The target is an NAD-dependent epimerase/dehydratase domain-containing protein from the Terrabacteria group.

Target sequence: MNMQSHYVILGAGQLGLAVMDELVARGASLKLINRSGKVNEALPEKVRLVAADITQPDQVADVCVDADTVFFCAQPPYNQWPELFPPLVKSVIEGIAQAGVKLVFASNLYMYGSTEGQVLHESLPYAAQTRKGQTRANVDRRLLEAHKQGQIQVTIGRAADFYGPRVTNSAVGEMLFKAALNGKTANLFGDIDLPHTYTYIRDFAQALVTLSEHEEAYGRAWHVPSAPTITTRQFVQLLEAEVQQPVRVRTAGKLMMQMVGLFNPMARESVEMLYEFAEPFVVDHSRFEAAFGNGVTPHKNAIQETIAWYRTQNT

Starting minibinder sequence: MTLEELLELIRDYGETREADAVDVVEAVFSFVEKEGEKLSKEEWKELMEVFAENGLAQYFNDQ

The predicted pose of the binder on its target:
Amino acid sequence: MNMQSHYVILGAGQLGLAVMDELVARGASLKLINRSGKVNEALPEKVRLVAADITQPDQVADVCVDADTVFFCAQPPYNQWPELFPPLVKSVIEGIAQAGVKLVFASNLYMYGSTEGQVLHESLPYAAQTRKGQTRANVDRRLLEAHKQGQIQVTIGRAADFYGPRVTNSAVGEMLFKAALNGKTANLFGDIDLPHTYTYIRDFAQALVTLSEHEEAYGRAWHVPSAPTITTRQFVQLLEAEVQQPVRVRTAGKLMMQMVGLFNPMARESVEMLYEFAEPFVVDHSRFEAAFGNGVTPHKNAIQETIAWYRTQNT
Amino acid sequence: MTLEELLELIRDYGETREADAVDVVEAVFSFVEKEGEKLSKEEWKELMEVFAENGLAQYFNDQ
Repeated sequence: MNMQSHYVILGAGQLGLAVMDELVARGASLKLINRSGKVNEALPEKVRLVAADITQPDQVADVCVDADTVFFCAQPPYNQWPELFPPLVKSVIEGIAQAGVKLVFASNLYMYGSTEGQVLHESLPYAAQTRKGQTRANVDRRLLEAHKQGQIQVTIGRAADFYGPRVTNSAVGEMLFKAALNGKTANLFGDIDLPHTYTYIRDFAQALVTLSEHEEAYGRAWHVPSAPTITTRQFVQLLEAEVQQPVRVRTAGKLMMQMVGLFNPMARESVEMLYEFAEPFVVDHSRFEAAFGNGVTPHKNAIQETIAWYRTQNT
Repeated sequence: MTLEELLELIRDYGETREADAVDVVEAVFSFVEKEGEKLSKEEWKELMEVFAENGLAQYFNDQ
């Protein structure tokens, strides 16, 4: 009898692997689920990689049948959220309900839309006008309604733009870290003198695990802890100090931002969220802190760990 | 570098993934800084479509 192997992770992307690392560090055994049954790294012995199509409720139920808690970290391709996220969420809700297990959903902050620099609190309306923001609003609402109706037990952790080990496709991903390590110009969008909350991916993973362990977390969405907000320029300066050389930055100029409206639907879908870098983006996580504490990694230390990971990737 | 040469660079990246994405994005941003005001709306549309269709715009979004 293995009473200590109570976790399933749906999705083996950057966040799913970060949650895996956190659970393994706590001595847990778990199942890691993706469609292919393959990942591009060695997995700890306590982790069983299982192939499943989680768009099929019966397959969700099958892989989750013996779990106490399931981490929903999978998401469809970034450019296809409006078409693919709703049926995926429907399948996971049905499969989780059939298995009778608790669900932790990894979400973001897109549902609020442009707030013109207003601090982001959980009480803000879902005002997004972008397709992705509307999709996130609808998905989060559907999950919370399913909980309210007694179909599932779910808690939602919402993170800001995150960075860290394995995070390459991000505003503060390889365009910044790999460029800096190789002495190349970092090409960034937006105004880097604005305050911008960034979440360290390991802190996000820890917050999701914390939410899973607390009954009062279920039925609600929570902003996860982030290090104190700084400007993107200050973030770059911390990186400069760590790599001990200047990091040249070029921003996408006013002209490129003005041309966003000429993008075809696919191109527009890929860049519609760039408004977040043209206004202050400050996230409040005081509800999480009051309920569960504030376990954050200072940006300096998180940047140090991120650099260590990029150095292992052979540039 | 001409616009046509830049578009070919982006498409070659998208097809082969052999070039470093950091270098390809640098070529785009540098071209836009130097030549962007000279481009027609049609040329801008083509550049941004090729940029997005070949997976470069996604480096600026967090998931």

All structures and binding outcomes here are predicted by a model rather than measured.

## Variant 1: E33L, E37D, Q58N

In the binder's second helix, Glu33 forms a salt bridge with target Arg250, and Glu37 grazes target Leu255. Gln58, in its third helix, brushes target Asn169. What happens when E33L removes a charge while E37D and Q58N shorten two side chains?

Result: The variant ranks far lower than the starting design, and the model cannot place it reliably. Losing the salt bridge may contribute, although no mutation is isolated.

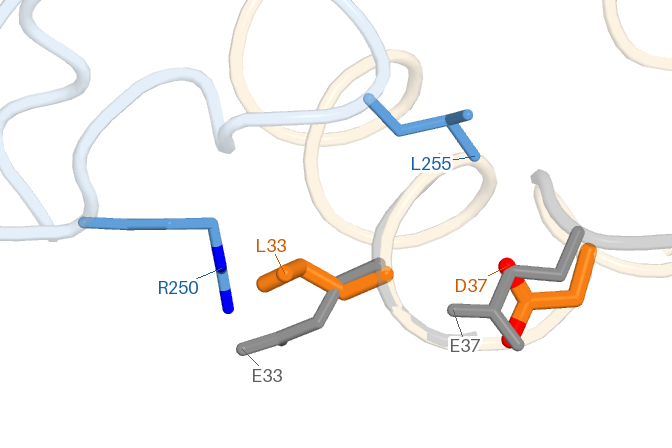
E33L and E37D overlaid on the earlier pose near target Arg250 and Leu255, with old side chains gray, new ones orange and target residues blue. Dashes in these pictures mark polar contacts in a single prediction; the text goes by what most predictions agree on, which may be fewer bonds.

## Variant 2: E26I, E53H

Binder Glu26, in helix 2, hydrogen-bonds to target Asn187 and pairs with target Arg250. Binder Glu53 only skims target Asn264 and Met266. How does the design fare with E26I and E53H?

Result: It ranks far lower, with no dependable pose. Isoleucine can make neither of Glu26's polar interactions, which is a plausible cause.

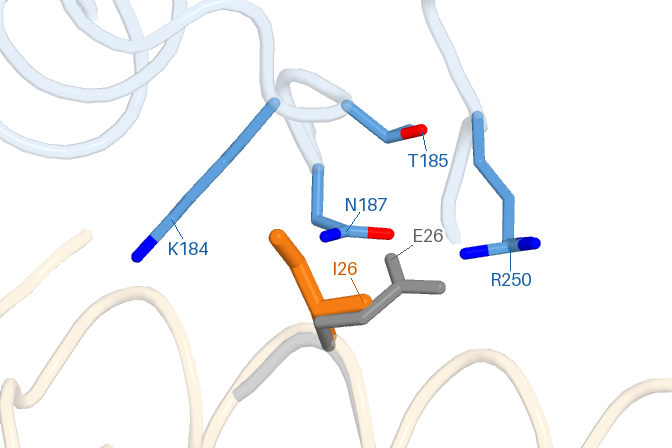
E26I overlaid on the earlier pose near target Asn187 and Arg250.

## Variant 3: D20S, V22L, F60L

Binder loop residue Asp20 pairs with target Lys178 and Lys184, while nearby Val22 rests against those lysines and target Met175 and Ala179. Phe60, in the binder's tail, touches target Leu188 and Phe189. What do D20S, V22L and F60L do?

Result: The ranking is about the same. Ser20 loses the salt bridges, Leu22 keeps most of its packing, and Leu60 meets target Phe189 and Leu274. Binder Asn61 gains hydrogen bonds to target Asp161 and Ala171, so gains may offset losses. The starting design stays.

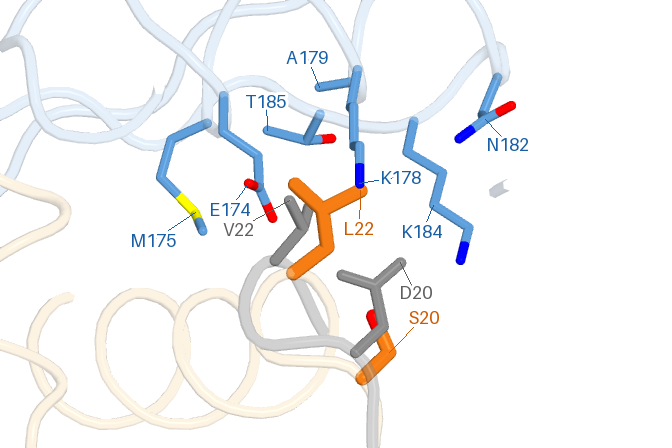
V22L and D20S near target Met175, Lys178 and Lys184.

## Variant 4: A52D, N61S

Binder Ala52, in helix 3, lightly touches target Ala267. In the tail, Asn61 hydrogen-bonds to target Tyr78 and the backbone of target Ser270. Where do A52D and N61S leave the design?

Result: It ranks roughly level, and neither mutation is kept. Asp52 lies against target Ser270, and Ser61 still bonds to target Tyr78, suggesting that a smaller polar group suffices in this pose.

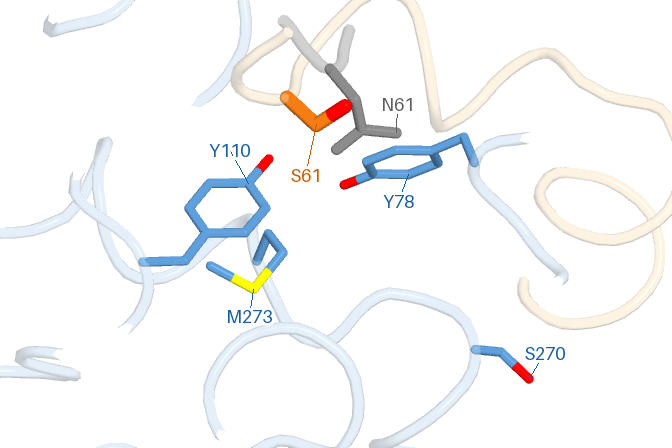
N61S beside target Tyr78 and Ser270.

## Variant 5: E26Y, E33I, E37D

Binder Glu26 and Glu33 both pair with target Arg250, while Glu37 just reaches target Leu255. What follows from E26Y, E33I and E37D?

Result: This variant ranks far lower, and its placement is uncertain. Neither tyrosine nor isoleucine balances the arginine's positive charge, which may explain the drop.

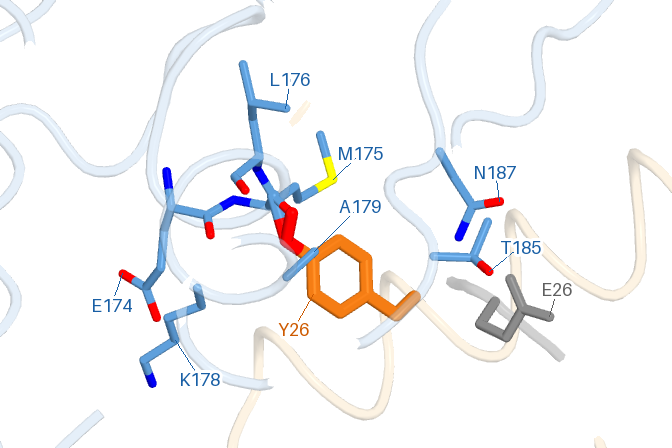
E26Y with target Met175, Lys178 and Asn187.

## Variant 6: V25L, D62V

Binder Val25, in helix 2, sits against target Met175 and Asn187. Tail residue Asp62 bonds through its backbone to target Tyr110 and lies beside the like-charged target Asp161. How do V25L and D62V compare?

Result: Together they rank far lower. Leu25 still touches target Met175 and Val62 meets target Asp161 and Phe162, but binder Asp20 and Val22 lose contacts. The larger leucine might displace these neighbors, and any relief of charge repulsion brings no net benefit.

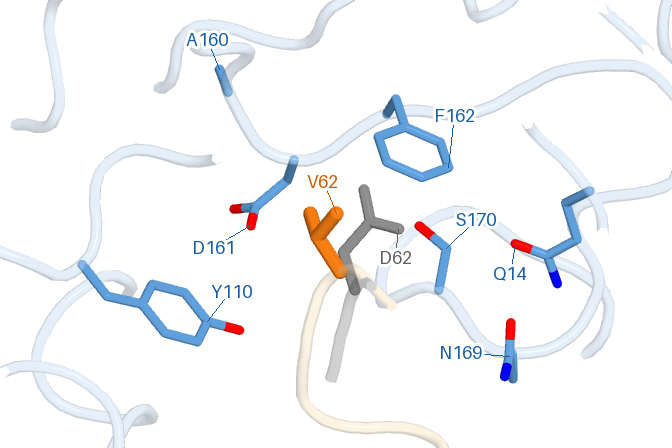
D62V near target Tyr110, Asp161 and Phe162.

## Variant 7: E49Q, Y59F

In binder helix 3, Glu49 hydrogen-bonds to target Asn264. Binder Tyr59 lies against target Asn169, Glu174 and Met175, and hydrogen-bonds to Glu174. What is the effect of E49Q and Y59F?

Result: The rank is essentially unchanged, so the starting design remains. Gln49 keeps its hydrogen bond, and Phe59 still packs against target Glu174 and Met175. The lost charge and hydroxyl both seem dispensable here.

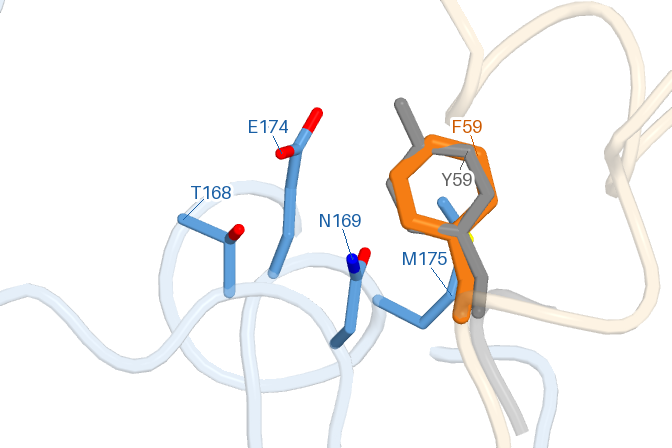
Y59F beside target Glu174 and Met175.

## Variant 8: D23A, V25W, Y59S

Binder Asp23, in helix 2, forms a salt bridge with target Lys184, while Val25 and Tyr59 both touch target Met175. What happens with D23A, V25W and Y59S?

Result: The design ranks far lower and yields no trustworthy pose. A missing salt bridge, crowding by tryptophan or loss of the tyrosine ring could each be responsible.

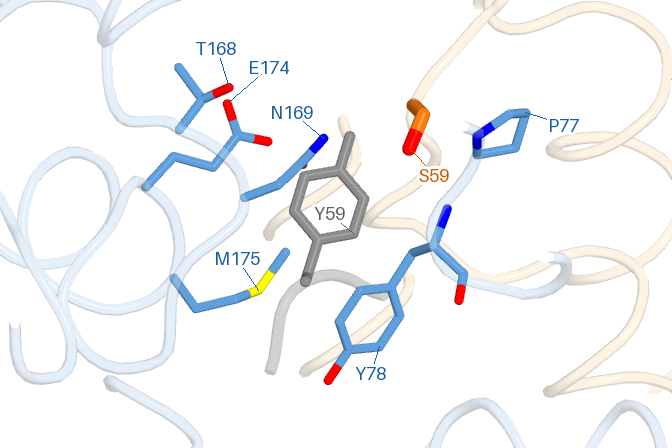
Y59S overlaid on the earlier pose near target Asn169, Glu174 and Met175.

## Variant 9: F29A, E33T, Q63R

Binder Phe29, in helix 2, spans target Asn187 to Phe189 and Arg250 to Ala252, and Glu33 pairs with that arginine. The binder's terminal Gln63 hydrogen-bonds to target Gln75. How do F29A, E33T and Q63R fare?

Result: They rank far lower, leaving the binder's position unresolved. Alanine cannot cover the surface that the phenyl ring does, a likely cost, though the other mutations may also matter.

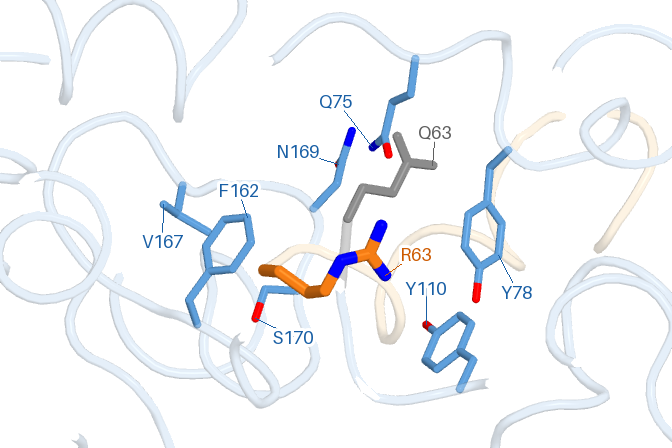
Q63R overlaid on the earlier pose near target Gln75 and Phe162.

## Variant 10: A57G, Q63Y

Binder Ala57, late in helix 3, makes only glancing contact with target Ser270 and Val271, and Gln63 bonds to target Gln75. What do A57G and Q63Y bring?

Result: The variant ranks far higher and becomes the best design so far. Tyr63 nestles among target Leu15, Gln75, Ala106, Phe162 and Phe204. Its hydroxyl bonds to the backbone of target Ser107, and its backbone to those of target Gln14 and Leu15. Gly57 makes a backbone hydrogen bond to target Asn169, and binder Leu56 gains packing against target Phe189, Ser270 and Val271.

Tyrosine appears to suit a largely hydrophobic pocket with a polar anchor, while glycine may let the chain rearrange. Their contributions cannot be separated, and both carry forward.

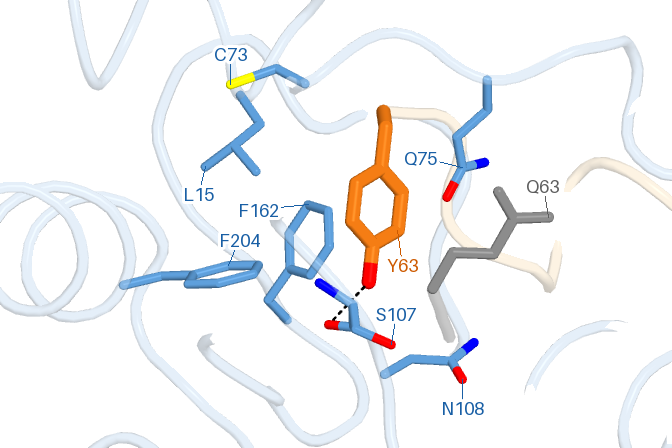
Q63Y among target Leu15, Ser107, Phe162 and Phe204, with the old binder overlaid on the new pose.

## Variant 11: A21G, A52S, D62Q

Binder Ala21 grazes target Glu174 and Met175, Ala52 brushes target Ser270, and Asp62 now rests on target Asn169. What comes of A21G, A52S and D62Q?

Result: The variant ranks far lower than the best design so far, without a reliable pose. Glycine may destabilize helix 2, or the tail's lost charge may matter.

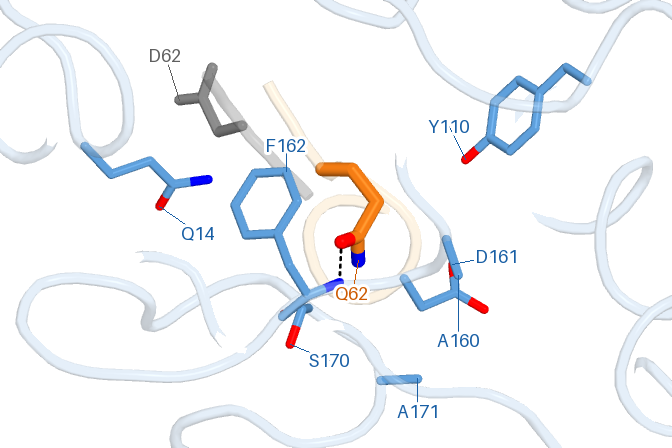
D62Q with target Tyr110, Asp161 and Phe162.

## Variant 12: E33D, D62Q

Binder Glu33 pairs with target Arg250, and Asp62 touches target Asn169. What if E33D shortens one acid while D62Q replaces the other with an amide?

Result: This pair ranks far lower. Asp33 keeps the salt bridge, and Gln62 contacts target Asp161, Phe162 and Ser170, but binder Leu56 loses its packing. A shifted tail seems a likelier cause than the shorter acid.

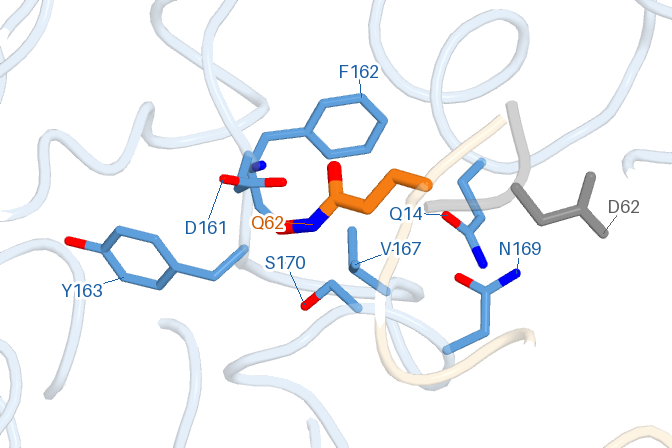
D62Q near target Asp161, Phe162 and Ser170.

## Variant 13: S30D, D62Q

Binder Ser30, in helix 2, scarcely reaches target Arg250, while Asp62 lies against target Asn169. How does S30D combine with D62Q?

Result: The combination ranks far lower. Asp30 gains a salt bridge to target Arg250 as binder Glu26 loses its own, apparently just an exchange of partners. Gln62 hydrogen-bonds to target Tyr110, Phe162 and Ser170, yet binder Leu56 again loses packing, which may outweigh those bonds.

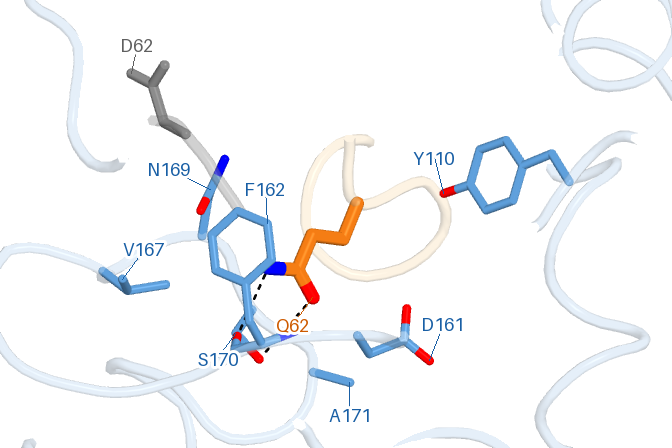
D62Q near target Tyr110, Phe162 and Ser170, with the old binder overlaid on the new pose.

## Variant 14: W44Q, D62Q

Binder Trp44, in helix 3, covers target Leu255, Met256 and Met259, and Asp62 contacts target Asn169. Where do W44Q and D62Q rank?

Result: They rank far lower. Gln44 retains only target Met259, Gln62 makes faint contacts, and binder Leu56 loses its packing. D62Q is never tested alone, but its presence in four large drops makes it the leading suspect.

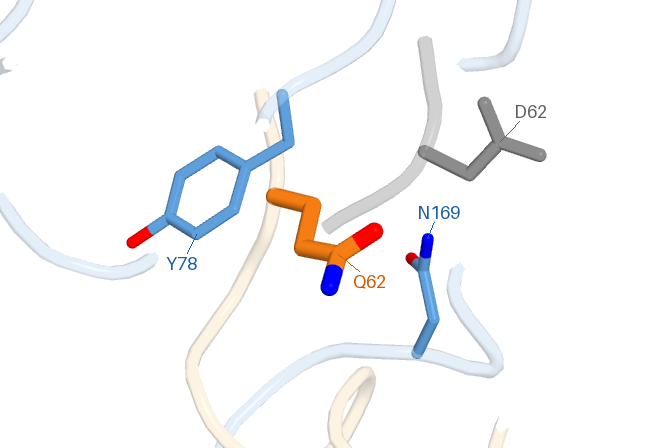
D62Q near target Tyr78 and Asn169, with the old binder overlaid on the new pose.

## Variant 15: V28F, W44Q, Q58L

Binder Val28, in helix 2, has no consistent target contact, while Trp44 covers target Leu255, Met256 and Met259. Binder Gln58 hydrogen-bonds to target Asn169, Ser170 and Glu174 and touches target Met175. What do V28F, W44Q and Q58L do together?

Result: The design ranks higher, and all three mutations are kept. Phe28 reaches target Met256, Gln44 and binder Val32 touch target Met259, and Leu58 keeps just the backbone bond to target Ser170. The new ring may replace packing lost with tryptophan, though no single mutation can take the credit.

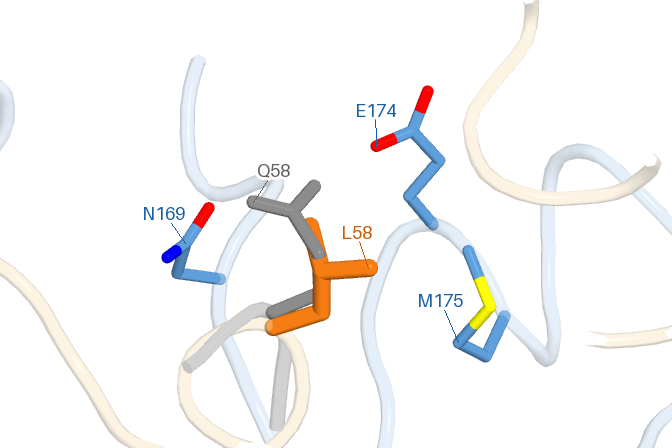
Q58L near target Asn169, Glu174 and Met175.

## Variant 16: N61S, Y63N

Binder Asn61 now hydrogen-bonds to the backbones of target Phe162 and Asn169, and Tyr63 fills the pocket lined by target Leu15, Phe162 and Phe204. How does the design respond to N61S and Y63N?

Result: It ranks far lower. Ser61 hardly touches the target, and Asn63 retains only target Phe162. Emptying the pocket probably hurts. N61S may too, since Asn61 has different partners than it does when variant 4 is tried.

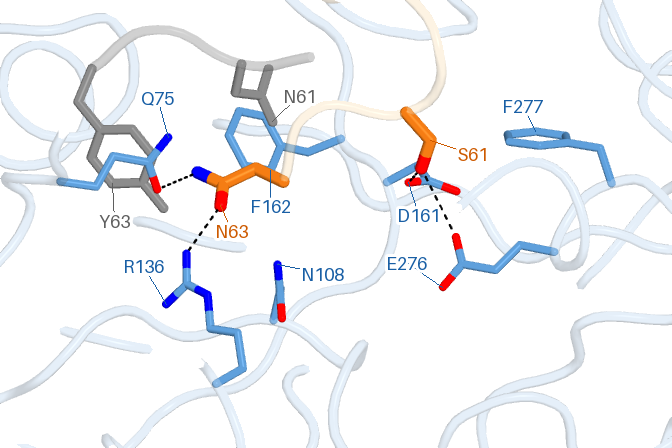
Y63N and N61S near target Gln75, Asp161 and Phe162, with the old binder overlaid on the new pose.

## Variant 17: L56V, D62E

Binder Leu56 sits against target Phe189, Ser270 and Val271, while Asp62 now only skims target Gln14, Phe162 and Asn169. What follows from L56V and D62E?

Result: The rank holds about steady, and neither mutation is adopted. Val56 keeps only target Val271, while Glu62 hydrogen-bonds to target Asn169. Reduced packing at position 56 is tolerated here, hinting that the charge at 62 matters, though the contacts do not show why.

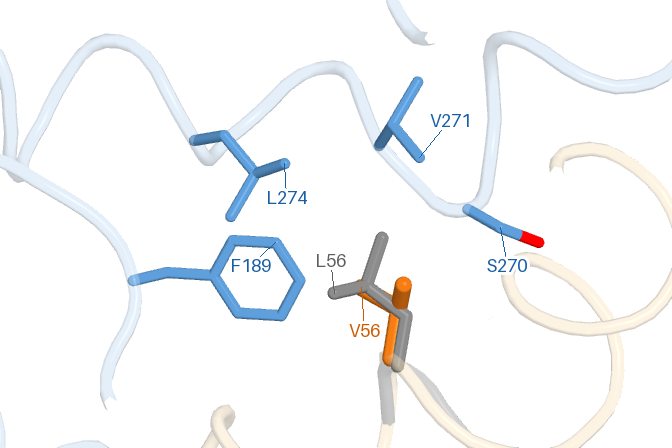
L56V beside target Phe189, Ser270 and Val271.

## What this target wants

The best design overall is variant 15, which carries V28F, W44Q, A57G, Q58L and Q63Y. It ranks far higher than the start and has a confidently predicted interface.

Final sequence: MTLEELLELIRDYGETREADAVDVVEAFFSFVEKEGEKLSKEEQKELMEVFAENGLGLYFNDY

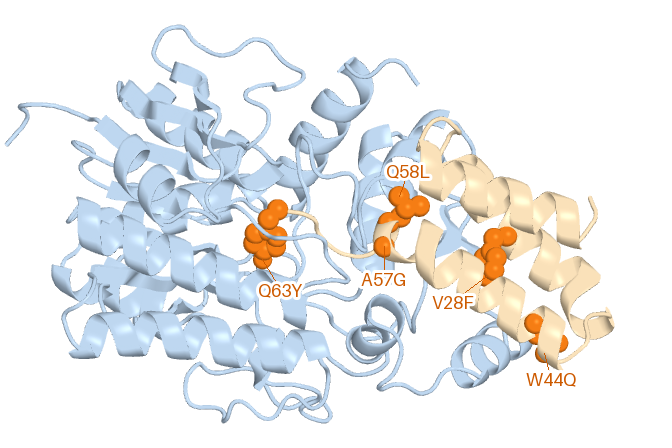
The final complex, with the target pale blue, the binder pale orange and side chains that differ from the start as orange spheres.

The predictions favor tyrosine at binder position 63, with its ring among target Leu15, Phe162 and Phe204 and its hydroxyl at target Ser107. Leading into this tail, binder Gly57, Leu58 and Tyr59 make backbone hydrogen bonds with target Asn169 to Ala171, and the ring at 59 covers target Met175.

Along helix 2, they favor acids at 26 and 33 facing target Arg250, a compact valine at 25, and phenylalanines at 28 and 29 against target Met256, with Phe29 also reaching target Phe189.

Because every variant combines mutations, the warnings are inferences. The predictions disfavor removing the acids at 26 and 33, enlarging residue 25, replacing the rings at 29, 59 or 63 with small side chains, and putting a neutral residue in place of aspartate or glutamate at 62.